# Mutating a nanobody against a LysR family regulator

The target is a LysR family transcriptional regulator from Sphingomonadales.

Target sequence: MNLSLIEAFNAVMRTGSTTRGAELLGVSQPAISRSLKRLEDVTRLKLFERQGPRLLPTAEAEIFYQEIVDTYVGLDRLKQAVARIRSVGTGSLRIASLAALGLS

Starting nanobody, numbered sequentially along the chain: QVQLQESGGGLVQAGGSLRLSCAASGSTSSIGSMGWYRQAPGKEREFVAAIYSERWTAYADSVKGRFTISRDNAKNTVYLQMNSLKPEDTAVYYCAVTLVGGPNRFYWGQGTQVTVSS

Computed backbone of the complex, before any changes:
Amino acid sequence: MNLSLIEAFNAVMRTGSTTRGAELLGVSQPAISRSLKRLEDVTRLKLFERQGPRLLPTAEAEIFYQEIVDTYVGLDRLKQAVARIRSVGTGSLRIASLAALGLS
Amino acid sequence: QVQLQESGGGLVQAGGSLRLSCAASGSTSSIGSMGWYRQAPGKEREFVAAIYSERWTAYADSVKGRFTISRDNAKNTVYLQMNSLKPEDTAVYYCAVTLVGGPNRFYWGQGTQVTVSS
């Protein structure tokens, strides 16, 4: 299961729309639709149901989404740490700041 | 930052109805998904319902047909109409929202108690 499939799913669940999810990621709607289908194949979860022309999330999708969001919190912490390290400058690394994030 | 305030909980007889409300305040210009979760004593928090738009909703199987989720985007408020309540619906109900843009995380309310007596 690669990160791009998870990113596509996250964008769709965040916006409640495959169209708006594609816009959020800067990709085409057919690309995001293929990613969602591939994610269902890889995970063997039924994440969406068709009701006529609409694609609706399942309860499994909501449960999986919560797990993904929890994972993203960790990734966002890493991204913020990188930004802080770059902005502190050369010569000293603020190890106490990283430890405080880990300890608190 | 988003703050959530639930209301509408209480004690009700089996077969009765309650309507929960949750108002979001703070940095609310980009609210995406709004939903409800519940936790009974000694159990893990479980999904109840979520709404992205009036045409994009999801429900747990245990509440389909009995509960209806809706939202008022002008008030940044989500509602849960709970009908045909059963004792197993007894739990603390938590409101949850996500944002489009900004941090990718769930924001949670403090919870409101729902108790269904037989």

Every structure and binding effect here is computed from a prediction, and none is measured.

## Variant 1

Q: What happens when the binder's CDR2 gets Y to T at position 52 and W to I at position 56?

A: The variant is predicted to bind far worse than the starting design, which remains the baseline. Y52 lies against target M13, G16 and P57 and hydrogen-bonds to E62. W56 covers a largely nonpolar target patch that includes V12, F48 and L56. The smaller replacements have no reliable placement, so losing both rings together may remove too much support.

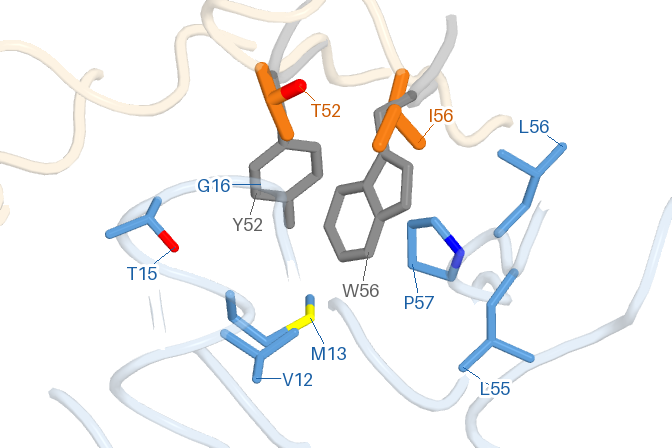
Y to T at position 52 and W to I at position 56, overlaid on the earlier pose near target M13, G16 and P57, with old side chains gray, new ones orange and target residues blue. The close-ups each come from a single predicted structure, whose polar contacts are dashed; the text follows the consensus of the predictions, so the two can differ.

## Variant 2

Q: How does CDR3 respond to T to V at position 98, G to R at position 102 and P to F at position 103?

A: A much weaker binder is expected, so the baseline holds. T98 rests on target Y65, while the backbones of G102 and P103 hydrogen-bond to target R14. The variant's position is uncertain, but replacing a glycine and a proline could reshape the turn that meets R14.

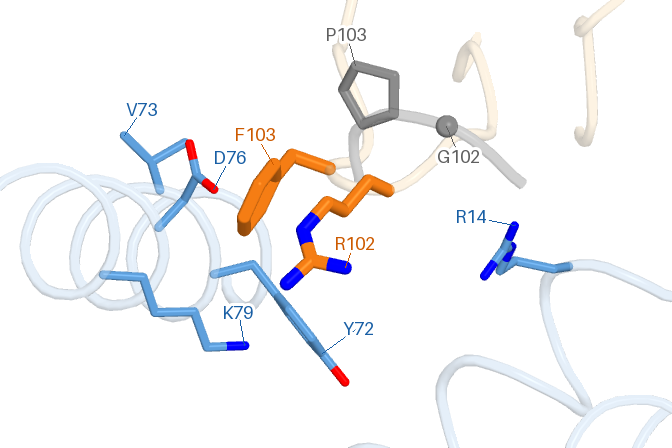
G to R at position 102 and P to F at position 103, with target R14, Y72 and D76.

## Variant 3

Q: What comes of Y to R at position 52, R to D at position 55 and A to S at position 58, all in CDR2?

A: This variant is predicted to bind better and becomes the baseline. R52 turns the tyrosine's hydrogen bond with target E62 into a salt bridge and bonds to the backbone of target M13. D55 forms a salt bridge with target R54, where two positive residues previously met. S58 keeps alanine's contact with target P57 and adds a hydrogen bond to E62. Better charge and polar matching probably helps, though no single mutation can take the credit.

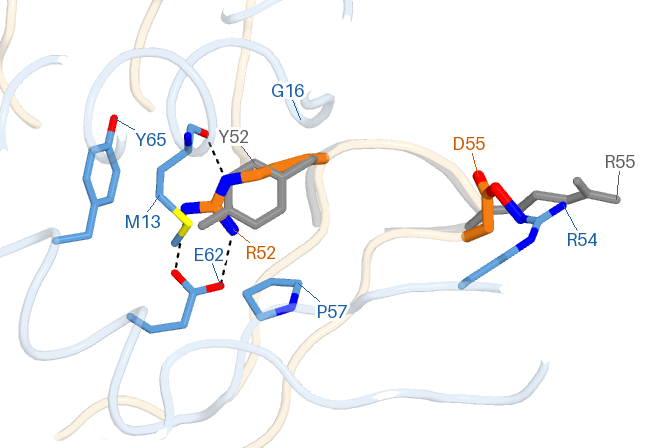
Y to R at position 52 and R to D at position 55, with target M13, R54 and E62.

## Variant 4

Q: What do D to G at position 55 and W to G at position 56 do in CDR2?

A: Predicted binding is much worse, and variant 3 stays the baseline. The mutations remove the carboxylate paired with target R54 and the ring touching target V12, F48 and L56. No dependable arrangement emerges, perhaps also because adjacent glycines loosen the loop.

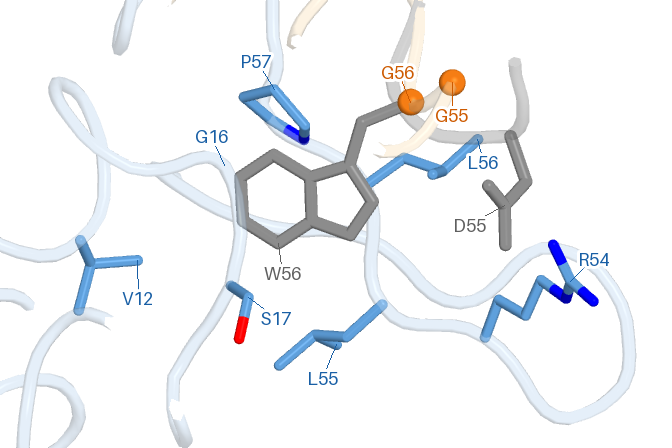
D to G at position 55 and W to G at position 56, overlaid on the earlier pose near target R54, L56 and P57.

## Variant 5

Q: How does the binder fare with G to A at position 32 in CDR1, R to L at position 52 in CDR2 and P to Q at position 103 in CDR3?

A: It is expected to be a far weaker binder and is dropped. G32 and P103 only graze target R14 in the baseline, whereas R52 bonds to target M13 and E62. The new complex is uncertain, but leucine's side chain can make neither bond, which makes it a plausible suspect.

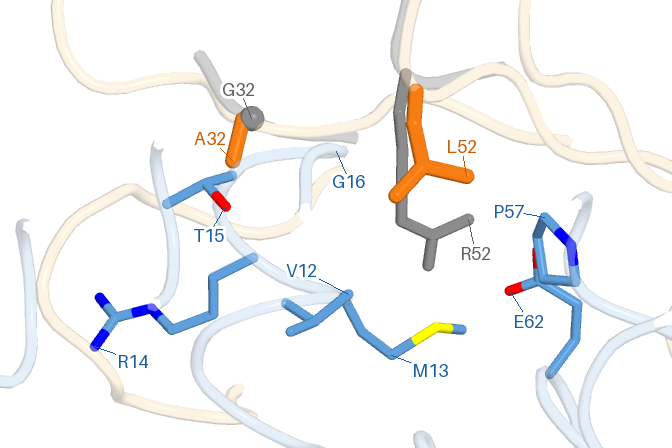
G to A at position 32 and R to L at position 52, overlaid on the earlier pose near target M13, R14 and E62.

## Variant 6

Q: What follows from T to D at position 57 in CDR2 and N to G at position 104 in CDR3?

A: The pair is predicted to bind worse, leaving the baseline unchanged. Either residue at 57 just brushes target L56 and P57. N104, however, hydrogen-bonds to target N10 and leans on R14 and Y72, while glycine makes only faint contacts. Losing that side chain is the likelier cost.

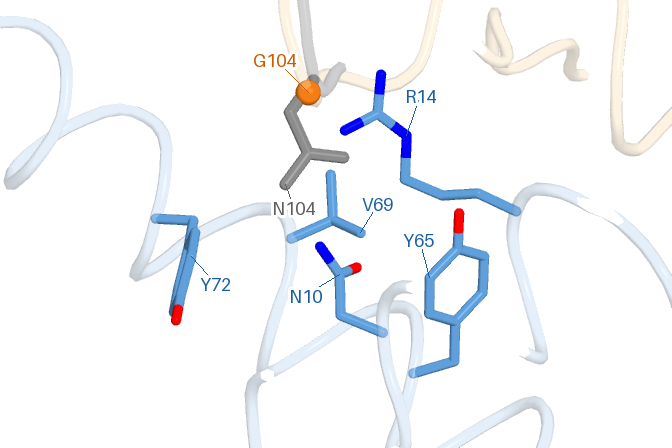
N to G at position 104, with target N10, R14 and Y72.

## Variant 7

Q: What about G to Y at position 32 and S to P at position 33 in CDR1, with F to Y at position 106 in CDR3?

A: The prediction is for far worse binding, so none is kept. Y106 touches target Y65, Q66 and V69 just as phenylalanine does. The CDR1 residues lose their light contact with target R14, and binder K64 loses a salt bridge to target E49. A bulky ring beside a proline may distort CDR1.

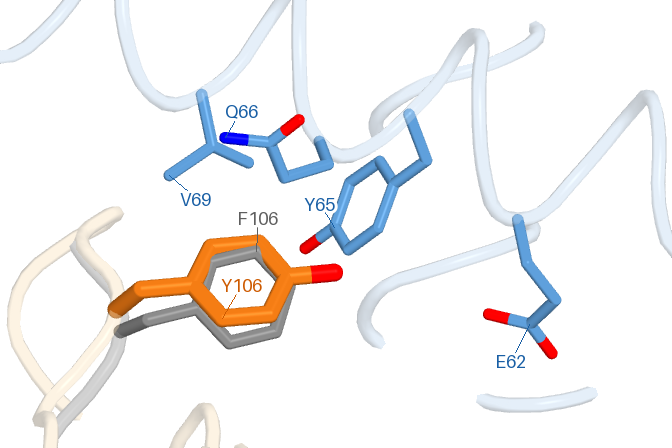
F to Y at position 106, with target Y65, Q66 and V69.

## Variant 8

Q: How does CDR2 take R to K at position 52 and Y to F at position 59?

A: Expect a much weaker binder, with no change of baseline. Y59 hardly reaches target A59, but R52 links target E62 with the M13 backbone. The variant cannot be placed with any certainty. Lysine keeps the charge, yet may be unable to span both partners as arginine's broad guanidinium group does.

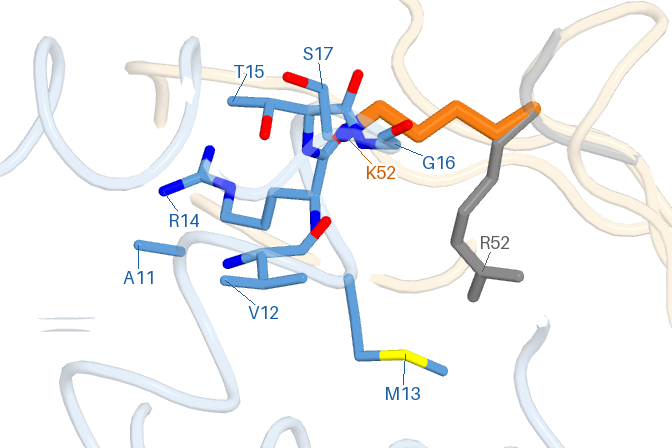
R to K at position 52, overlaid on the earlier pose near target M13 and G16.

## Variant 9

Q: What is the effect of S to I at position 30 in CDR1 and G to I at position 102 in CDR3?

A: This pair is predicted to bind much worse and is set aside. Position 30 stays clear of the target either way. I102 loses glycine's backbone bond to target R14, and binder T98 separates from target Y65. The large hydrophobic side chain may shift CDR3.

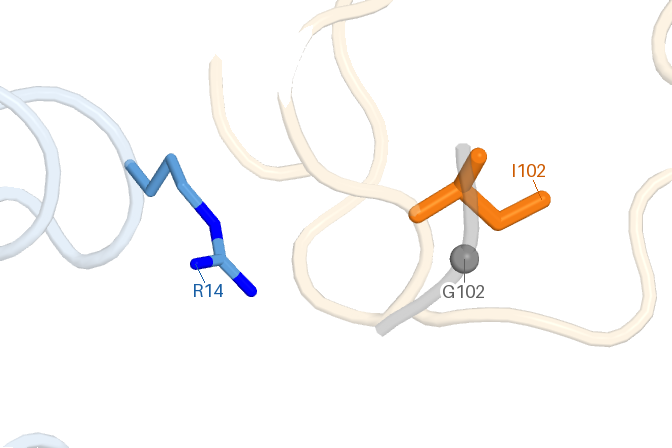
G to I at position 102, with target R14.

## Variant 10

Q: What results from S to T at position 33 in CDR1, A to V at position 50 in CDR2 and L to M at position 99 in CDR3?

A: A weaker binder is predicted, and variant 3 remains the baseline. T33 stays marginal, V50 sits closer against target E62, and M99 keeps the backbone bond to target R14. Elsewhere, the binder loses its T98 hydrogen bond to target Y65 but gains other bonds. These mixed changes give no clear explanation.

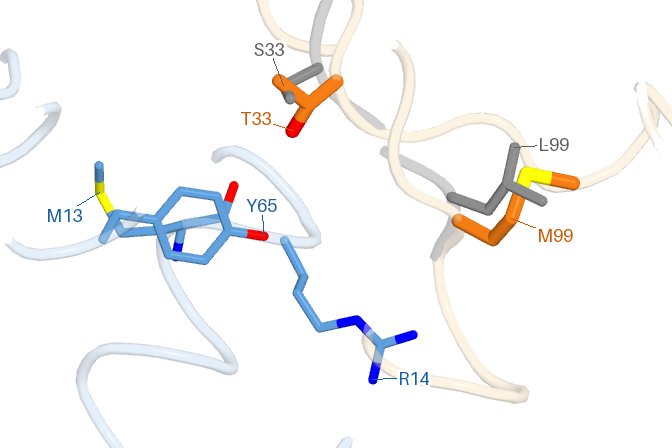
S to T at position 33 and L to M at position 99, with target M13, R14 and Y65.

## Variant 11

Q: Where do S to R at position 58 in CDR2 and G to L at position 102 in CDR3 lead?

A: The variant is expected to be a far weaker binder and is discarded. S58 fits against target P57 and bonds to E62, while G102's backbone meets target R14. With no trustworthy structure, crowding at either site is only a guess.

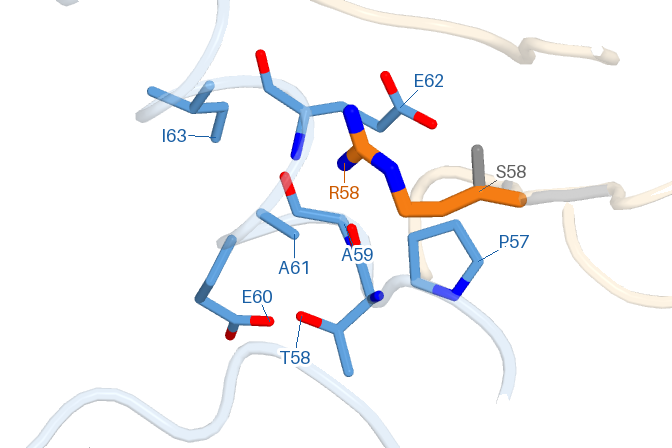
S to R at position 58, overlaid on the earlier pose near target P57 and E62.

## Variant 12

Q: What happens with S to A at position 30 in CDR1, plus G to R at position 102 and F to Y at position 106 in CDR3?

A: It is predicted to bind worse, so the baseline stands. Position 30 remains out of contact. R102 loses glycine's bond to target R14, possibly through charge repulsion. Y106 keeps target Q66 and V69, but both it and binder T98 lose target Y65, suggesting that CDR3 sits less snugly.

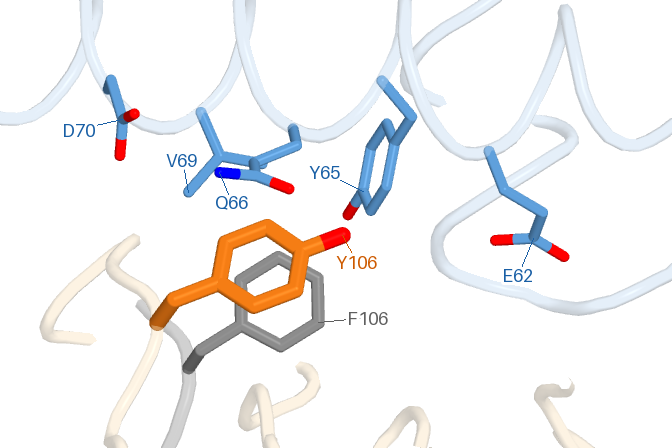
F to Y at position 106, with target Y65, Q66 and V69.

## Variant 13

Q: How do S to Y at position 58 and Y to W at position 59 play out in CDR2?

A: Predicted binding is far worse, and neither mutation is kept. Y58 touches target P57, T58 and E62 but lacks serine's hydrogen bond to E62. W59, like the tyrosine before it, only skims target A59. The extra bulk seems a poor trade for that bond.

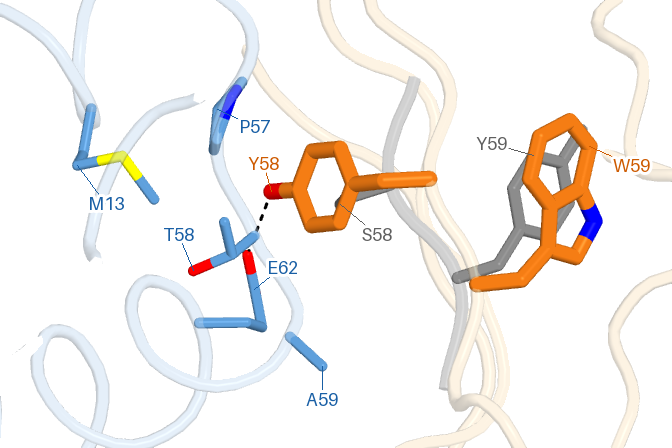
S to Y at position 58 and Y to W at position 59, with target P57, A59 and E62.

## Variant 14

Q: What do W to Y at position 56 and T to Y at position 57 in CDR2 do alongside N to Y at position 104 in CDR3?

A: Together they give what is expected to be a stronger binder, the new baseline. Y56 covers less than tryptophan, giving up target F48 and L56. But Y57, replacing a marginal threonine, rests on L56 and hydrogen-bonds to target R54. Y104 lies against target N10, R14 and Y72, with its hydrogen bond going to R14 instead of N10. Tyrosine's ring and hydroxyl plausibly suit these partly polar surfaces.

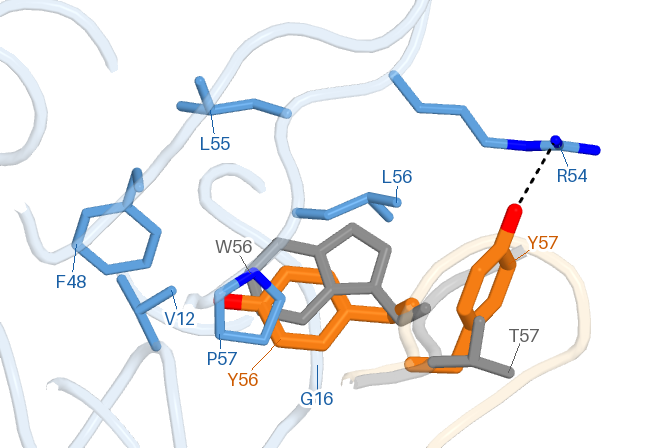
W to Y at position 56 and T to Y at position 57, with target R54, L56 and P57.

## Variant 15

Q: What about Y to P at position 56 in CDR2, with G to D at position 102 and Y to T at position 104 in CDR3?

A: These are predicted to bind much worse, and variant 14 stays the baseline. They remove the rings touching target V12, G16 and P57 at one site and N10, R14 and Y72 at another, and replace a glycine bonded to R14. The resulting arrangement is unclear, though proline might also strain CDR2.

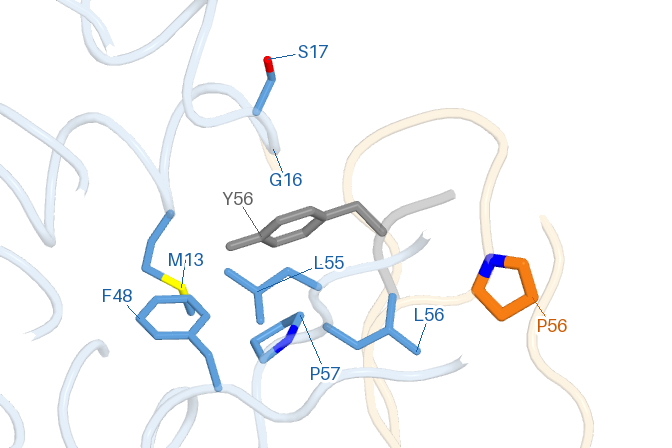
Y to P at position 56, overlaid on the earlier pose near target G16 and P57.

## Variant 16

Q: How does the binder respond to Y to S at position 56 in CDR2 and G to T at position 102 in CDR3?

A: It is predicted to bind better and takes over as the baseline. Both sites actually lose contact: S56 keeps only target G16, and T102 merely grazes target R14 where glycine bonded to it. Meanwhile, binder T98 regains target Y65, V100 reaches target L24, and Y104 trades its contact with target R14 for I68. The gain may come from CDR3 settling differently. In this setting, position 56 needs no ring and 102 need not be glycine.

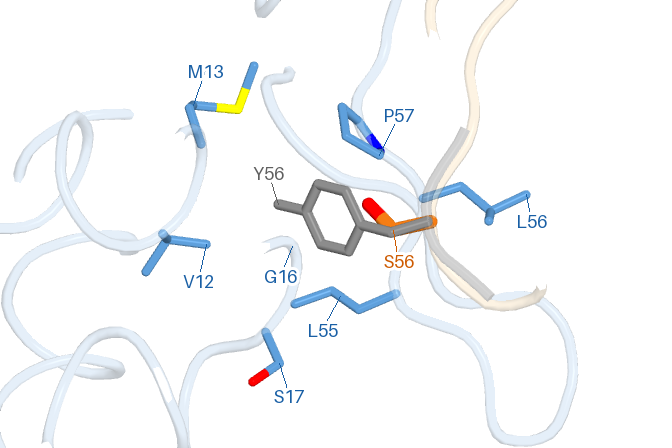
Y to S at position 56, with target V12, G16 and P57.

## Variant 17

Q: What comes of S to D at position 58 in CDR2 and G to N at position 101 in CDR3?

A: A far weaker binder is expected, so variant 16 remains the baseline. G101 has only a faint contact with target R14, while S58 hydrogen-bonds to target E62. The variant finds no convincing position, and an aspartate beside that glutamate would probably be repelled.

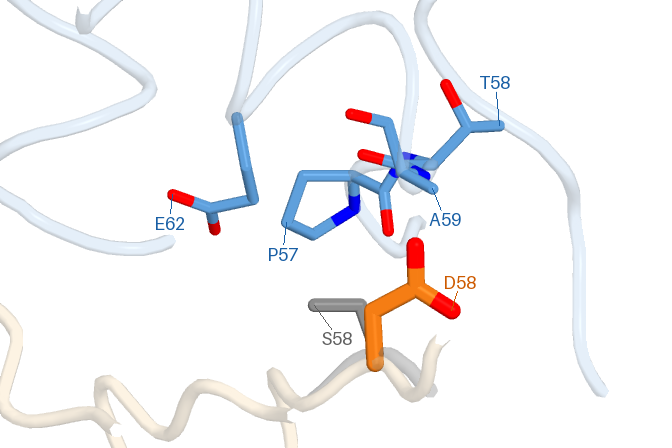
S to D at position 58, with target P57 and E62.

## Variant 18

Q: What happens with D to I at position 55 and Y to H at position 59 in CDR2, plus R to Y at position 105 in CDR3?

A: The variant is predicted to bind far worse and is not kept. Y59 and R105 only brush target A59 and V69, respectively, but D55 forms a salt bridge with target R54. The new complex is too uncertain to read, though losing that charge pair is the most obvious candidate.

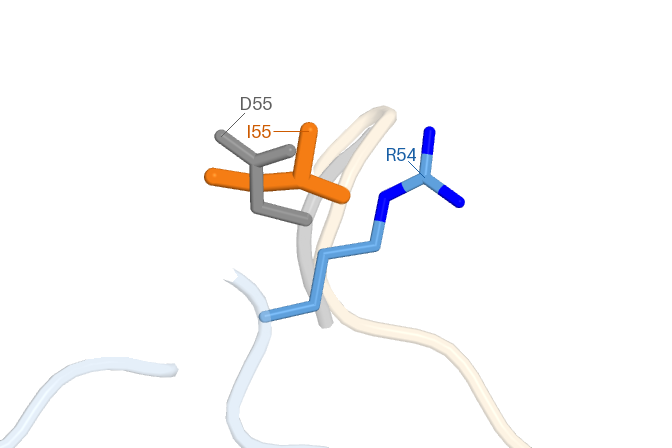
D to I at position 55, overlaid on the earlier pose beside target R54.

## What this target wants

Variant 16 is the best design overall, carrying the mutations of variants 3, 14 and 16. It is predicted to bind far better than the start, with a confidently modelled interface.

Final nanobody: QVQLQESGGGLVQAGGSLRLSCAASGSTSSIGSMGWYRQAPGKEREFVAAIRSEDSYSYADSVKGRFTISRDNAKNTVYLQMNSLKPEDTAVYYCAVTLVGTPYRFYWGQGTQVTVSS

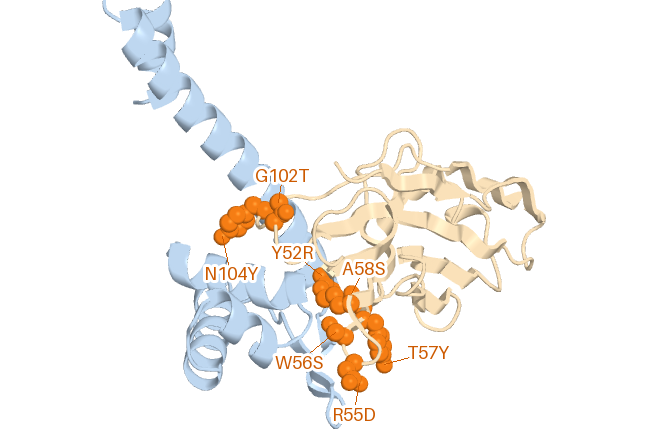
The final complex, with the target pale blue, the binder pale orange and side chains that differ from the start as orange spheres.

Mutations always came in groups, so preferences at single positions are inferences. In CDR2, the predictions favor matched charges and hydrogen bonds: arginine at 52 for target E62 and the M13 backbone, aspartate at 55 for target R54, and a small serine at 58, also for E62. Tyrosine at 57 reaches target R54 and L56, and with it in place, serine suffices at 56.

In CDR3, they favor aromatic rings against the target's helices, with Y104 on target N10, I68 and Y72, and F106 on target Y65, Q66 and V69. Binder T98 adds contact with Y65, and V100 touches target L24 while its backbone bonds to target R14. In the binder's framework, F47 meets target A59 and E62, while Y37 and W108 meet target Q66.

The predictions argue against threonine, leucine or even lysine at binder position 52, glycine or isoleucine at 55, and bulky or acidic residues at 58. They also disfavor isoleucine, glycine or proline at 56, large or charged residues at 102, and shrinking the side chain at 104.